# Substitutions in an antibody Fv against the XerD core-binding domain

The target is the core-binding domain of the tyrosine recombinase XerD from Caulobacter vibrioides.

Target sequence (residues cited without a prefix): SQGEAWADAFLEMMAVERAAARNTLTAYGKDLEDARGFLSRSGHDLHDADAETIEAYFQDLGARGLSPATAARRRSAVRQFYRFVL

Starting Fv (heavy chain H:, light chain L:, each numbered sequentially): VH: EVQLLESGGGLVQPGGSLRLSCAASGFTLIKYAMSWVRQAPGKGLEWVSSIIGFYGFTYYADSVKGRFTISRDNSKNTLYLQMNSLRAEDTAVYYCARRELGEFGLLGRMDVWGQGTTVTVSS VL: QAVLTQPASLSASPGASASLTCTLRSGINVGNLVIYWYQQKPGSPPQYLLRYYSDSSKQQGSGVPSRFSGSKDASANAGILLISGLQSEDEADYYCMINYDASRVFGGGTKLTVL

Computed backbone of the complex, before any changes:
């Protein structure tokens, strides 16, 4: 899908331009996969989600009882993805 | 003052080509998401294409895929729509529109619209 | 099946309220989507009015009077634009829009007449 391709481009940028470690790339990949799972419930992906839909994902992370560190990392991965795209 | 001004419309025969321009002033075009939206005579609005972000990710409506190309020229602060293999159903007023910037999320309100340029495709 | 369906026309009296509907195709849940609304007067480009996701996640366009508001009717699977205290200048075409399947999809528009 186009959203998957954009996520791959972001991770490639992280690897090549920012020299991100393999563990960091794997973690961000999982974080983006979680976001894609949430977005798919409404027929969206990373490439066609509205800001309000992303806000809903962030609220969902808070409601799921994840550790604060995990929730923060997932929000950060999504924010960094959109900084790359926007 | 933020403004968008379209140009390049005209009369063209089916199968022909046109390039539309949208000159932006009051903001740096490359830092925003930009769209083309068209309106056939007496009809509603139809989204055509968008170009988003620093890296220039592009989207197209199915009705124009493979025939239209959205692009921009940073040195001229101008958005373009190259229209090839034109058909009668492409006849419309073409608007360019700027999308509001947000921290995340790609598709938002279109907050600045140009006045439009008319494309007529007929024999 | 159109993704978004709007009635072609609607009439209402000055001072009354008009409720403009934007119904989503079966299989698309209005609760998961941001509904954008645009107003277009003859000879002019469209103008953004507002967007609505939920009561806690919505936005009024700059300079848009508070008598314009958005909502959703889950049972009808529709976005709603409510215009209260109708004035003659509210006579216009109104379009809803969603972002769906990698594209921006507009409804067919409703022509509002204020009689």
């Amino acid at each position: 899908s186009q959203g998957e391709a954009w996520a791959d481009a972001f991770l490639e940028m992280m690897a090549v331009e920012r020299a991100a470690a393999r563990n960091t790339l794997t973690a961000y990949g999982k974080d983006l996969e979680d976001a894609r799972g949430f977005l798919s419930r409404s027929g969206h992906d990373l490439h066609d989600a509205d800001a309000e839909t992303i806000e809903a994902y962030f609220q969902d992370l808070g409601a799921r009882g994840l550790s604060p560190a995990t929730a923060a990392r997932r929000r950060s991965a999504v924010r960094q993805f959109y900084r790359f795209v926007l | 003052e933020v403004q968008l001004l379209e140009s390049g419309g005209g009369l063209v025969q089916p199968g022909g080509s046109l390039r539309l321009s949208c000159a932006a002033s009051g903001f740096t075009l490359i830092k925003y998401a930009m769209s083309w939206v068209r309106q056939a005579p007496g009809k509603g609005l139809e989204w055509v294409s968008s170009i988003i972000g620093f890296y220039g990710f592009t989207y197209y409506a199915d009705s124009v895929k493979g025939r239209f190309t959205i692009s921009r020229d940073n040195s001229k602060n101008t958005l373009y729509l190259q229209m090839n293999s034109l058909r009668a159903e492409d006849t419309a007023v073409y608007y360019c529109a700027r999308r509001e910037l947000g921290e995340f999320g790609l598709l938002g309100r279109m907050d600045v619209w140009g006045q439009g340029t008319t494309v007529t495709v007929s024999s | 099946q159109a993704v978004l369906t709007q009635p072609a026309s609607l009439s209402a009296s000055p001072g009354a309220s008009a409720s403009l509907t934007c119904t989503l195709r079966s299989g698309i849940n209005v609760g998961n989507l941001v509904i954008y609304w645009y107003q277009q007067k003859p000879g002019s480009p469209p103008q953004y009015l507002l967007r609505y996701y939920s009561d806690s996640s919505k936005q009024q366009g700059s300079g848009v009077p508070s008598r314009f508001s958005g909502s959703k009717d889950a049972s009808a699977n529709a976005g709603i634009l409510l215009i209260s205290g109708l004035q003659s200048e509210d006579e216009a075409d109104y379009y809803c829009m969603i972002n769906y399947d990698a594209s921006r999809v507009f409804g067919g528009g409703t022509k509002l007449t204020v009689l």

All structures and effects on binding are computational predictions and have not been measured experimentally.

## H:F104Y/L:V34N

In the starting Fv, the initial reference, H:Phe104 of CDR-H3 lies against Ala51, Ile54, Glu55, Phe58 and Tyr82, while L:Val34 of CDR-L1 meets Asp50 and Glu52. The double mutant scores about level with the reference and is not retained.

H:Tyr104 keeps those contacts, reaches Arg79 and hydrogen-bonds to Glu55. L:Asn34 hydrogen-bonds to Asp50 but leaves Glu52, and L:Tyr36 and L:Asn99 lose their packing against Asp50. The gains and losses may cancel.

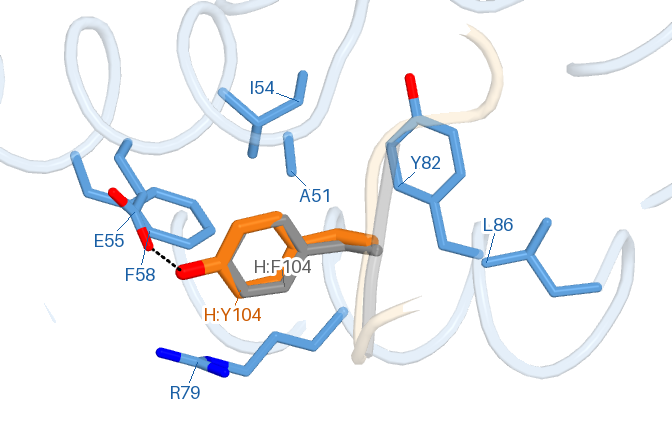
H:F104Y near Glu55, Phe58, Arg79 and Tyr82, with the old side chain gray, the new one orange and target residues blue. Throughout, dashed lines are the polar contacts of just the one model drawn; a bond that most other predictions lack is treated as absent in the text.

## H:F54R

H:Phe54 in CDR-H2 only grazes Val85 and Leu86. With arginine here, the mutant ranks better and becomes the reference.

H:Arg54 hydrogen-bonds to the backbone of Arg83 and Phe84, rests against Phe84 and Leu86, and forms a main-chain hydrogen bond with Val85. Replacing a bulky, poorly engaged ring may let the loop settle against this helix end.

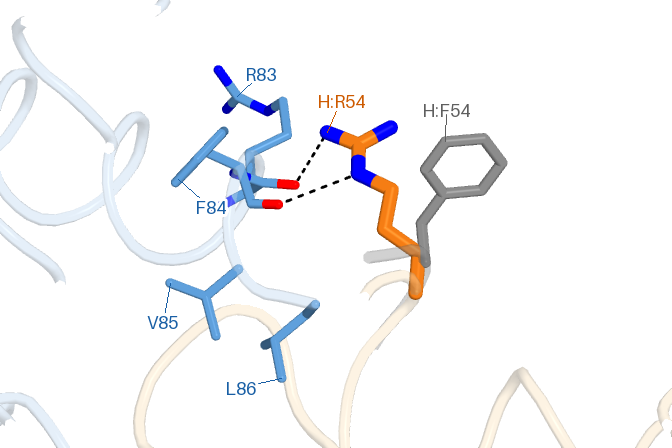
H:F54R beside target residues Arg83, Phe84, Val85 and Leu86.

## H:L106E

H:Leu106 in CDR-H3 contacts Trp6, His47, Tyr82, Val85 and Leu86, and shares a backbone hydrogen bond with Ala49. Glutamate is computed to be unfavorable, so leucine stays.

H:Glu106 merely brushes Ala49 and Leu86, and H:Tyr59 loses its hydrogen bond to the His47 backbone. A carboxylate is probably costly to bury in this largely nonpolar patch close to Asp48 and Asp50.

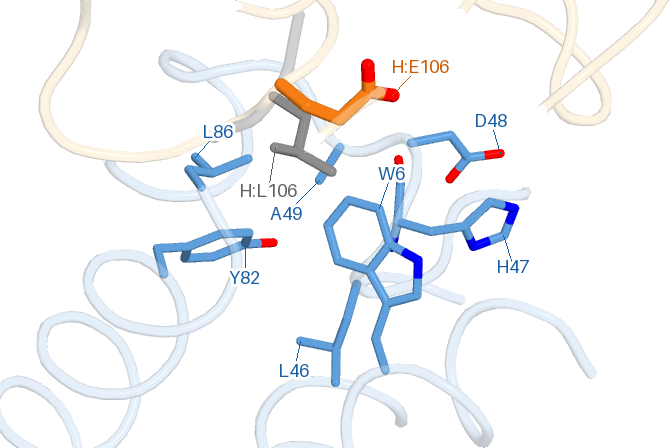
H:L106E among target residues Trp6, His47, Ala49, Tyr82 and Leu86.

## H:G53W/L:V34N

H:Gly53 in CDR-H2 makes marginal contact with Val85 and Leu86, and L:Val34 sits against Asp50 and Glu52. The mutant scores far below the reference and is dropped.

The Fv cannot be placed reliably on the target, so no new contacts can be described. Tryptophan may not fit the space around the glycine, but neither substitution is tested alone.

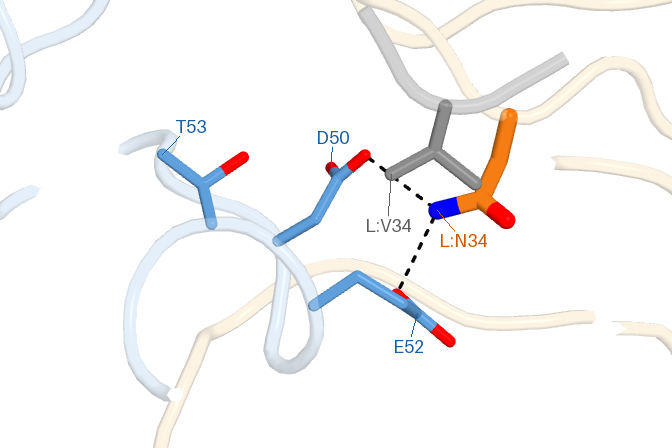
L:V34N with target residues Asp50, Glu52 and Thr53.

## H:G105L

H:Gly105 in CDR-H3 skims Ala49, Asp50, Ala51, Ile54, Tyr82 and Leu86. The modelled interaction gets weaker with leucine, and glycine is kept.

H:Leu105 contacts Ala51, and H:Glu103 gains a salt bridge to Arg83. However, H:Phe104 leaves Glu55, and the hydrogen bonds from H:Leu106 to Ala49 and H:Arg54 to Phe84 disappear. The added bulk probably displaces the loop.

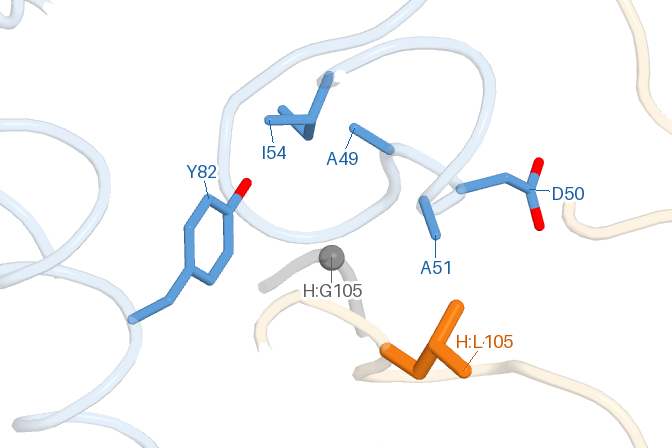
H:G105L near target residues Ala49, Asp50, Ala51, Ile54 and Tyr82.

## L:R104P

L:Arg104 in CDR-L3 has no persistent contact with the target. The proline mutant ranks worse and is set aside.

Proline has none either, so the contacts do not explain the result. Its constrained backbone may alter the shape of the loop.

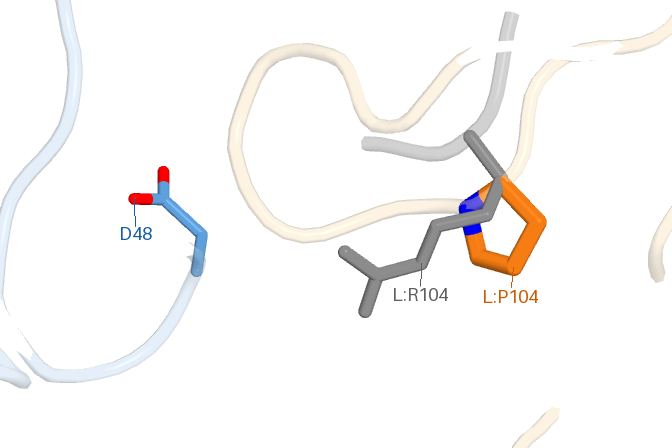
L:R104P shown with target residue Asp48.

## L:N99Y

L:Asn99 in CDR-L3 hydrogen-bonds to Asp50 and has a backbone hydrogen bond with His44. By the score, tyrosine is far inferior, and asparagine remains.

The mutant yields no trustworthy model of the complex. A large ring plausibly cannot fit where the compact amide meets Asp50.

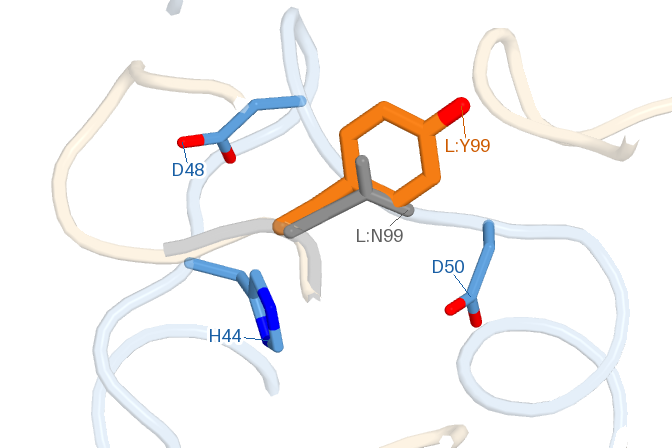
L:N99Y beside target residues His44, Asp48 and Asp50.

## H:Y59G/H:F104R

H:Tyr59 in CDR-H2 leans on Trp6 and hydrogen-bonds to the His47 backbone, while H:Phe104 covers Ala51, Ile54, Glu55, Phe58 and Tyr82. Together the substitutions score below the reference and are discarded.

H:Gly59 makes no lasting contact, H:Arg104 only grazes Ala51, and the salt bridge from H:Glu103 to Arg79 is lost. New contacts by H:Ile52 and H:Phe57 apparently do not make up for the missing aromatic packing, although the cost cannot be assigned to either substitution.

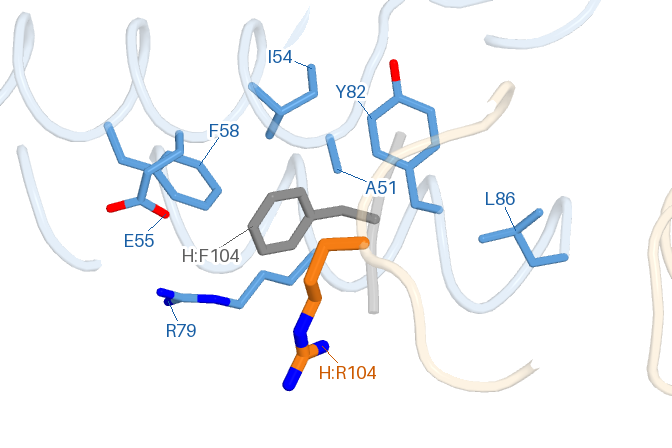
H:F104R with target residues Ala51, Ile54, Glu55, Phe58 and Tyr82.

## L:V34A

L:Val34 contacts both Asp50 and Glu52. Shortening it to alanine is computed to be unfavorable, and the reference stands.

L:Ala34 touches only Glu52, to which L:Tyr36 gains a hydrogen bond. A single methyl group is probably too small to cover Asp50, which both valine and asparagine reach.

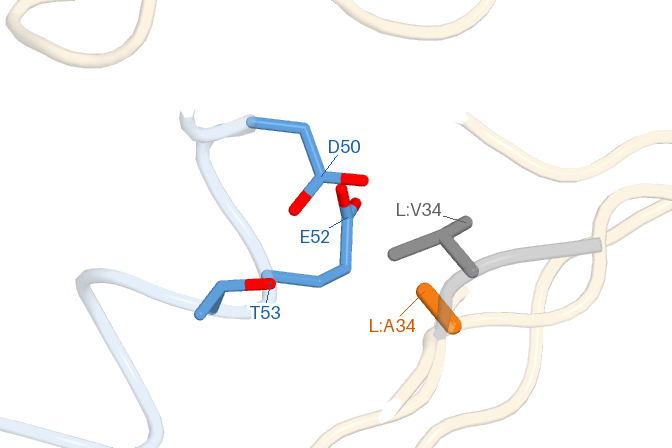
L:V34A near target residues Asp50, Glu52 and Thr53.

## L:Y36R

L:Tyr36 in CDR-L1 rests against Asp50 and hydrogen-bonds to it. The arginine mutant ranks about the same, so tyrosine is kept.

L:Arg36 forms a salt bridge with Asp50, which seems to be an even exchange for the hydrogen bond and ring packing.

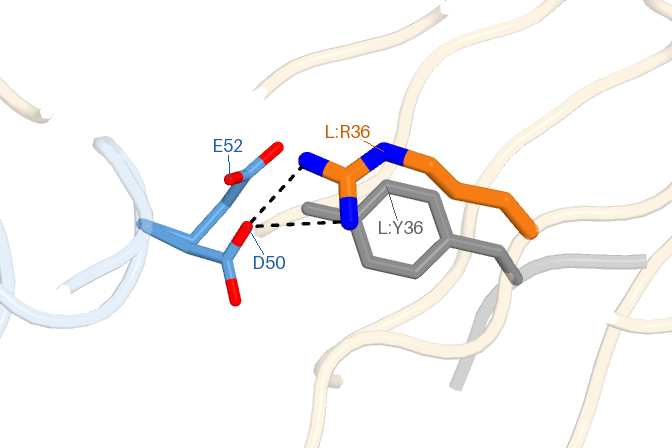
L:Y36R beside target residues Asp50 and Glu52.

## L:Y36D/L:Y53M

L:Tyr36 engages Asp50, and L:Tyr53 in CDR-L2 lies along Glu52 and Ala56. Replacing both makes the modelled interaction weaker, and neither substitution is adopted.

L:Asp36 has no stable contact and L:Met53 reaches only Glu52. L:Arg51 gains a salt bridge to Asp50, but heavy-chain contacts with His47, Ala51 and Arg79 are lost. Repulsion from the acidic patch and reduced packing could both contribute.

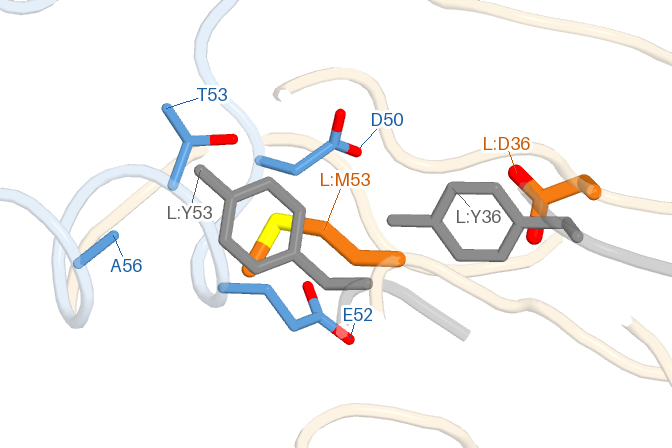
L:Y36D/L:Y53M with target residues Asp50, Glu52, Thr53 and Ala56.

## H:R54G

H:Arg54 hydrogen-bonds to the backbone of Arg83, Phe84 and Val85 and lies against Phe84 and Leu86. Glycine is computed to be roughly neutral, and arginine stays in the reference.

H:Gly54 only brushes Leu86, while H:Phe57 picks up contact with Phe84. The earlier gain at this position may therefore owe more to removing phenylalanine than to the bonds arginine makes.

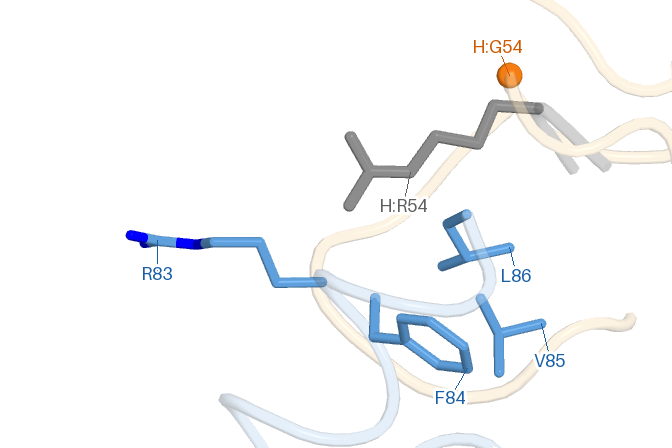
H:R54G near target residues Arg83, Phe84, Val85 and Leu86.

## H:L106G

H:Leu106 sits among Trp6, His47, Tyr82, Val85 and Leu86, with its backbone bonded to Ala49. The glycine mutant scores above the reference and replaces it.

H:Gly106 makes only light contacts, including with Ala49, Ala51 and Tyr82. H:Ile52 now meets Trp6, and H:Tyr59 reaches Gln2 and hydrogen-bonds to Trp6 instead of His47. H:Phe57 leaves Val85, and H:Glu103 loses its salt bridge to Arg79. A smaller, more flexible residue may let the heavy-chain loops reseat, which suggests that glutamate suffers here from its charge rather than from the absence of leucine.

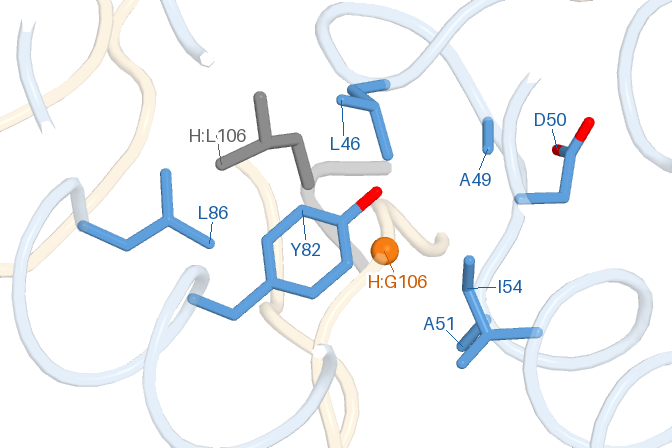
H:L106G among target residues Ala49, Asp50, Ala51, Ile54, Tyr82 and Leu86.

## H:R109G/L:A102G

H:Arg109 in CDR-H3 has no consistent target contact, whereas L:Ala102 in CDR-L3 touches His47 and has a backbone hydrogen bond with Asp48. The double mutant is superior by the score, and both substitutions are carried forward.

H:Gly109 likewise stays off the target, and L:Gly102 only skims Asp48. In CDR-L2, L:Tyr53 gains contact with Ala56 and L:Ser57 with Glu52. The benefit may come indirectly from a shift in how the light chain sits, and neither substitution can be credited alone.

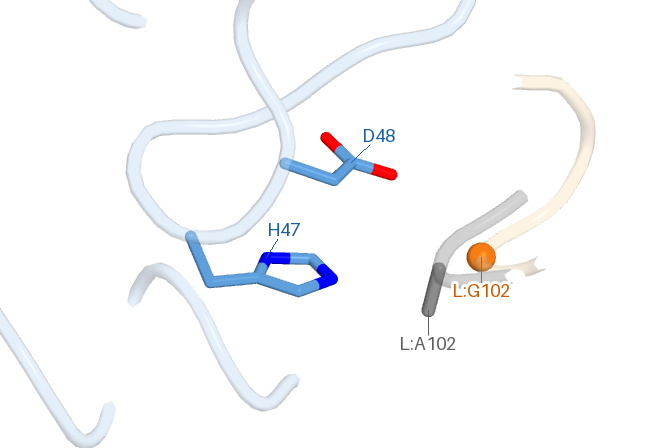
L:A102G beside target residues His47 and Asp48.

## L:N32H

L:Asn32 in CDR-L1 hydrogen-bonds to the Arg41 backbone and touches Ser42. Histidine leaves the modelled interaction essentially unchanged and is not retained.

L:His32 preserves both contacts and adds packing against Arg41. The two side chains appear to be interchangeable as hydrogen-bond donors here.

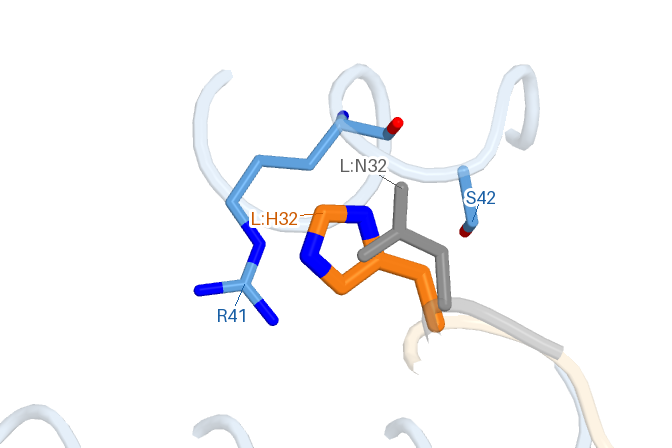
L:N32H with target residues Arg41 and Ser42.

## H:F54R/H:L106G/H:R109G/L:A102G

The best design of the series combines these four substitutions. It ranks far better than the starting Fv, and its interface is predicted with confidence.

Final Fv: VH: EVQLLESGGGLVQPGGSLRLSCAASGFTLIKYAMSWVRQAPGKGLEWVSSIIGRYGFTYYADSVKGRFTISRDNSKNTLYLQMNSLRAEDTAVYYCARRELGEFGGLGGMDVWGQGTTVTVSS VL: QAVLTQPASLSASPGASASLTCTLRSGINVGNLVIYWYQQKPGSPPQYLLRYYSDSSKQQGSGVPSRFSGSKDASANAGILLISGLQSEDEADYYCMINYDGSRVFGGGTKLTVL

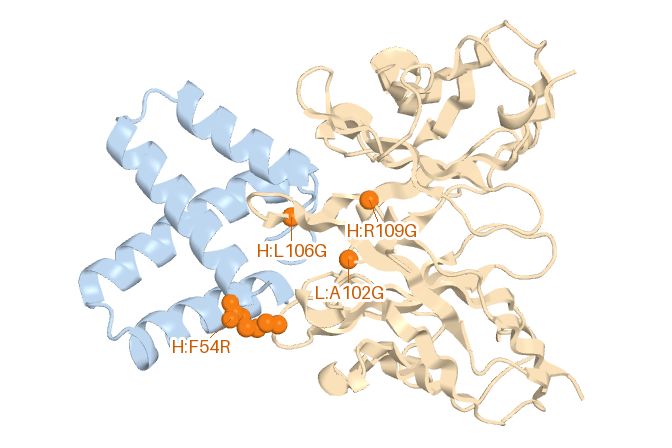
The final complex, with the target pale blue, the Fv pale orange and side chains that differ from the start as orange spheres.

## What the predictions favor

At the acidic patch of Asp50 and Glu52, the predictions favor hydrogen-bond donors and positive charge. Asp50 takes a compact amide from L:Asn99, tyrosine or arginine at L:36, and packing from L:Val34. Glu52 pairs with the framework residue L:Arg51 and is flanked by L:Tyr53 and L:Ser57. Asparagine or histidine at L:32 serves the Arg41 backbone.

The more hydrophobic surface is matched by aromatic and aliphatic heavy-chain residues. H:Ile52, H:Phe57 and H:Tyr59 surround Trp6, H:Tyr55 meets Phe84, H:Leu101 meets Leu86, and H:Phe104 lies against Phe58 and Arg79. At H:54, by the helix end, arginine or glycine is preferred to phenylalanine. Glycines are favored at H:105 and H:106, probably because they allow a close approach in which the H:Leu107 backbone hydrogen-bonds to Ala49 and Ala51. Glycines at H:109 and L:102 are supported only as a pair.

The predictions disfavor added bulk at H:105 and especially L:99, negative charge at H:106, alanine at L:34 and proline at L:104. Tryptophan at H:53, aspartate at L:36 and loss of the rings at H:59, H:104 or L:53 also warrant caution, although that evidence comes only from double mutants.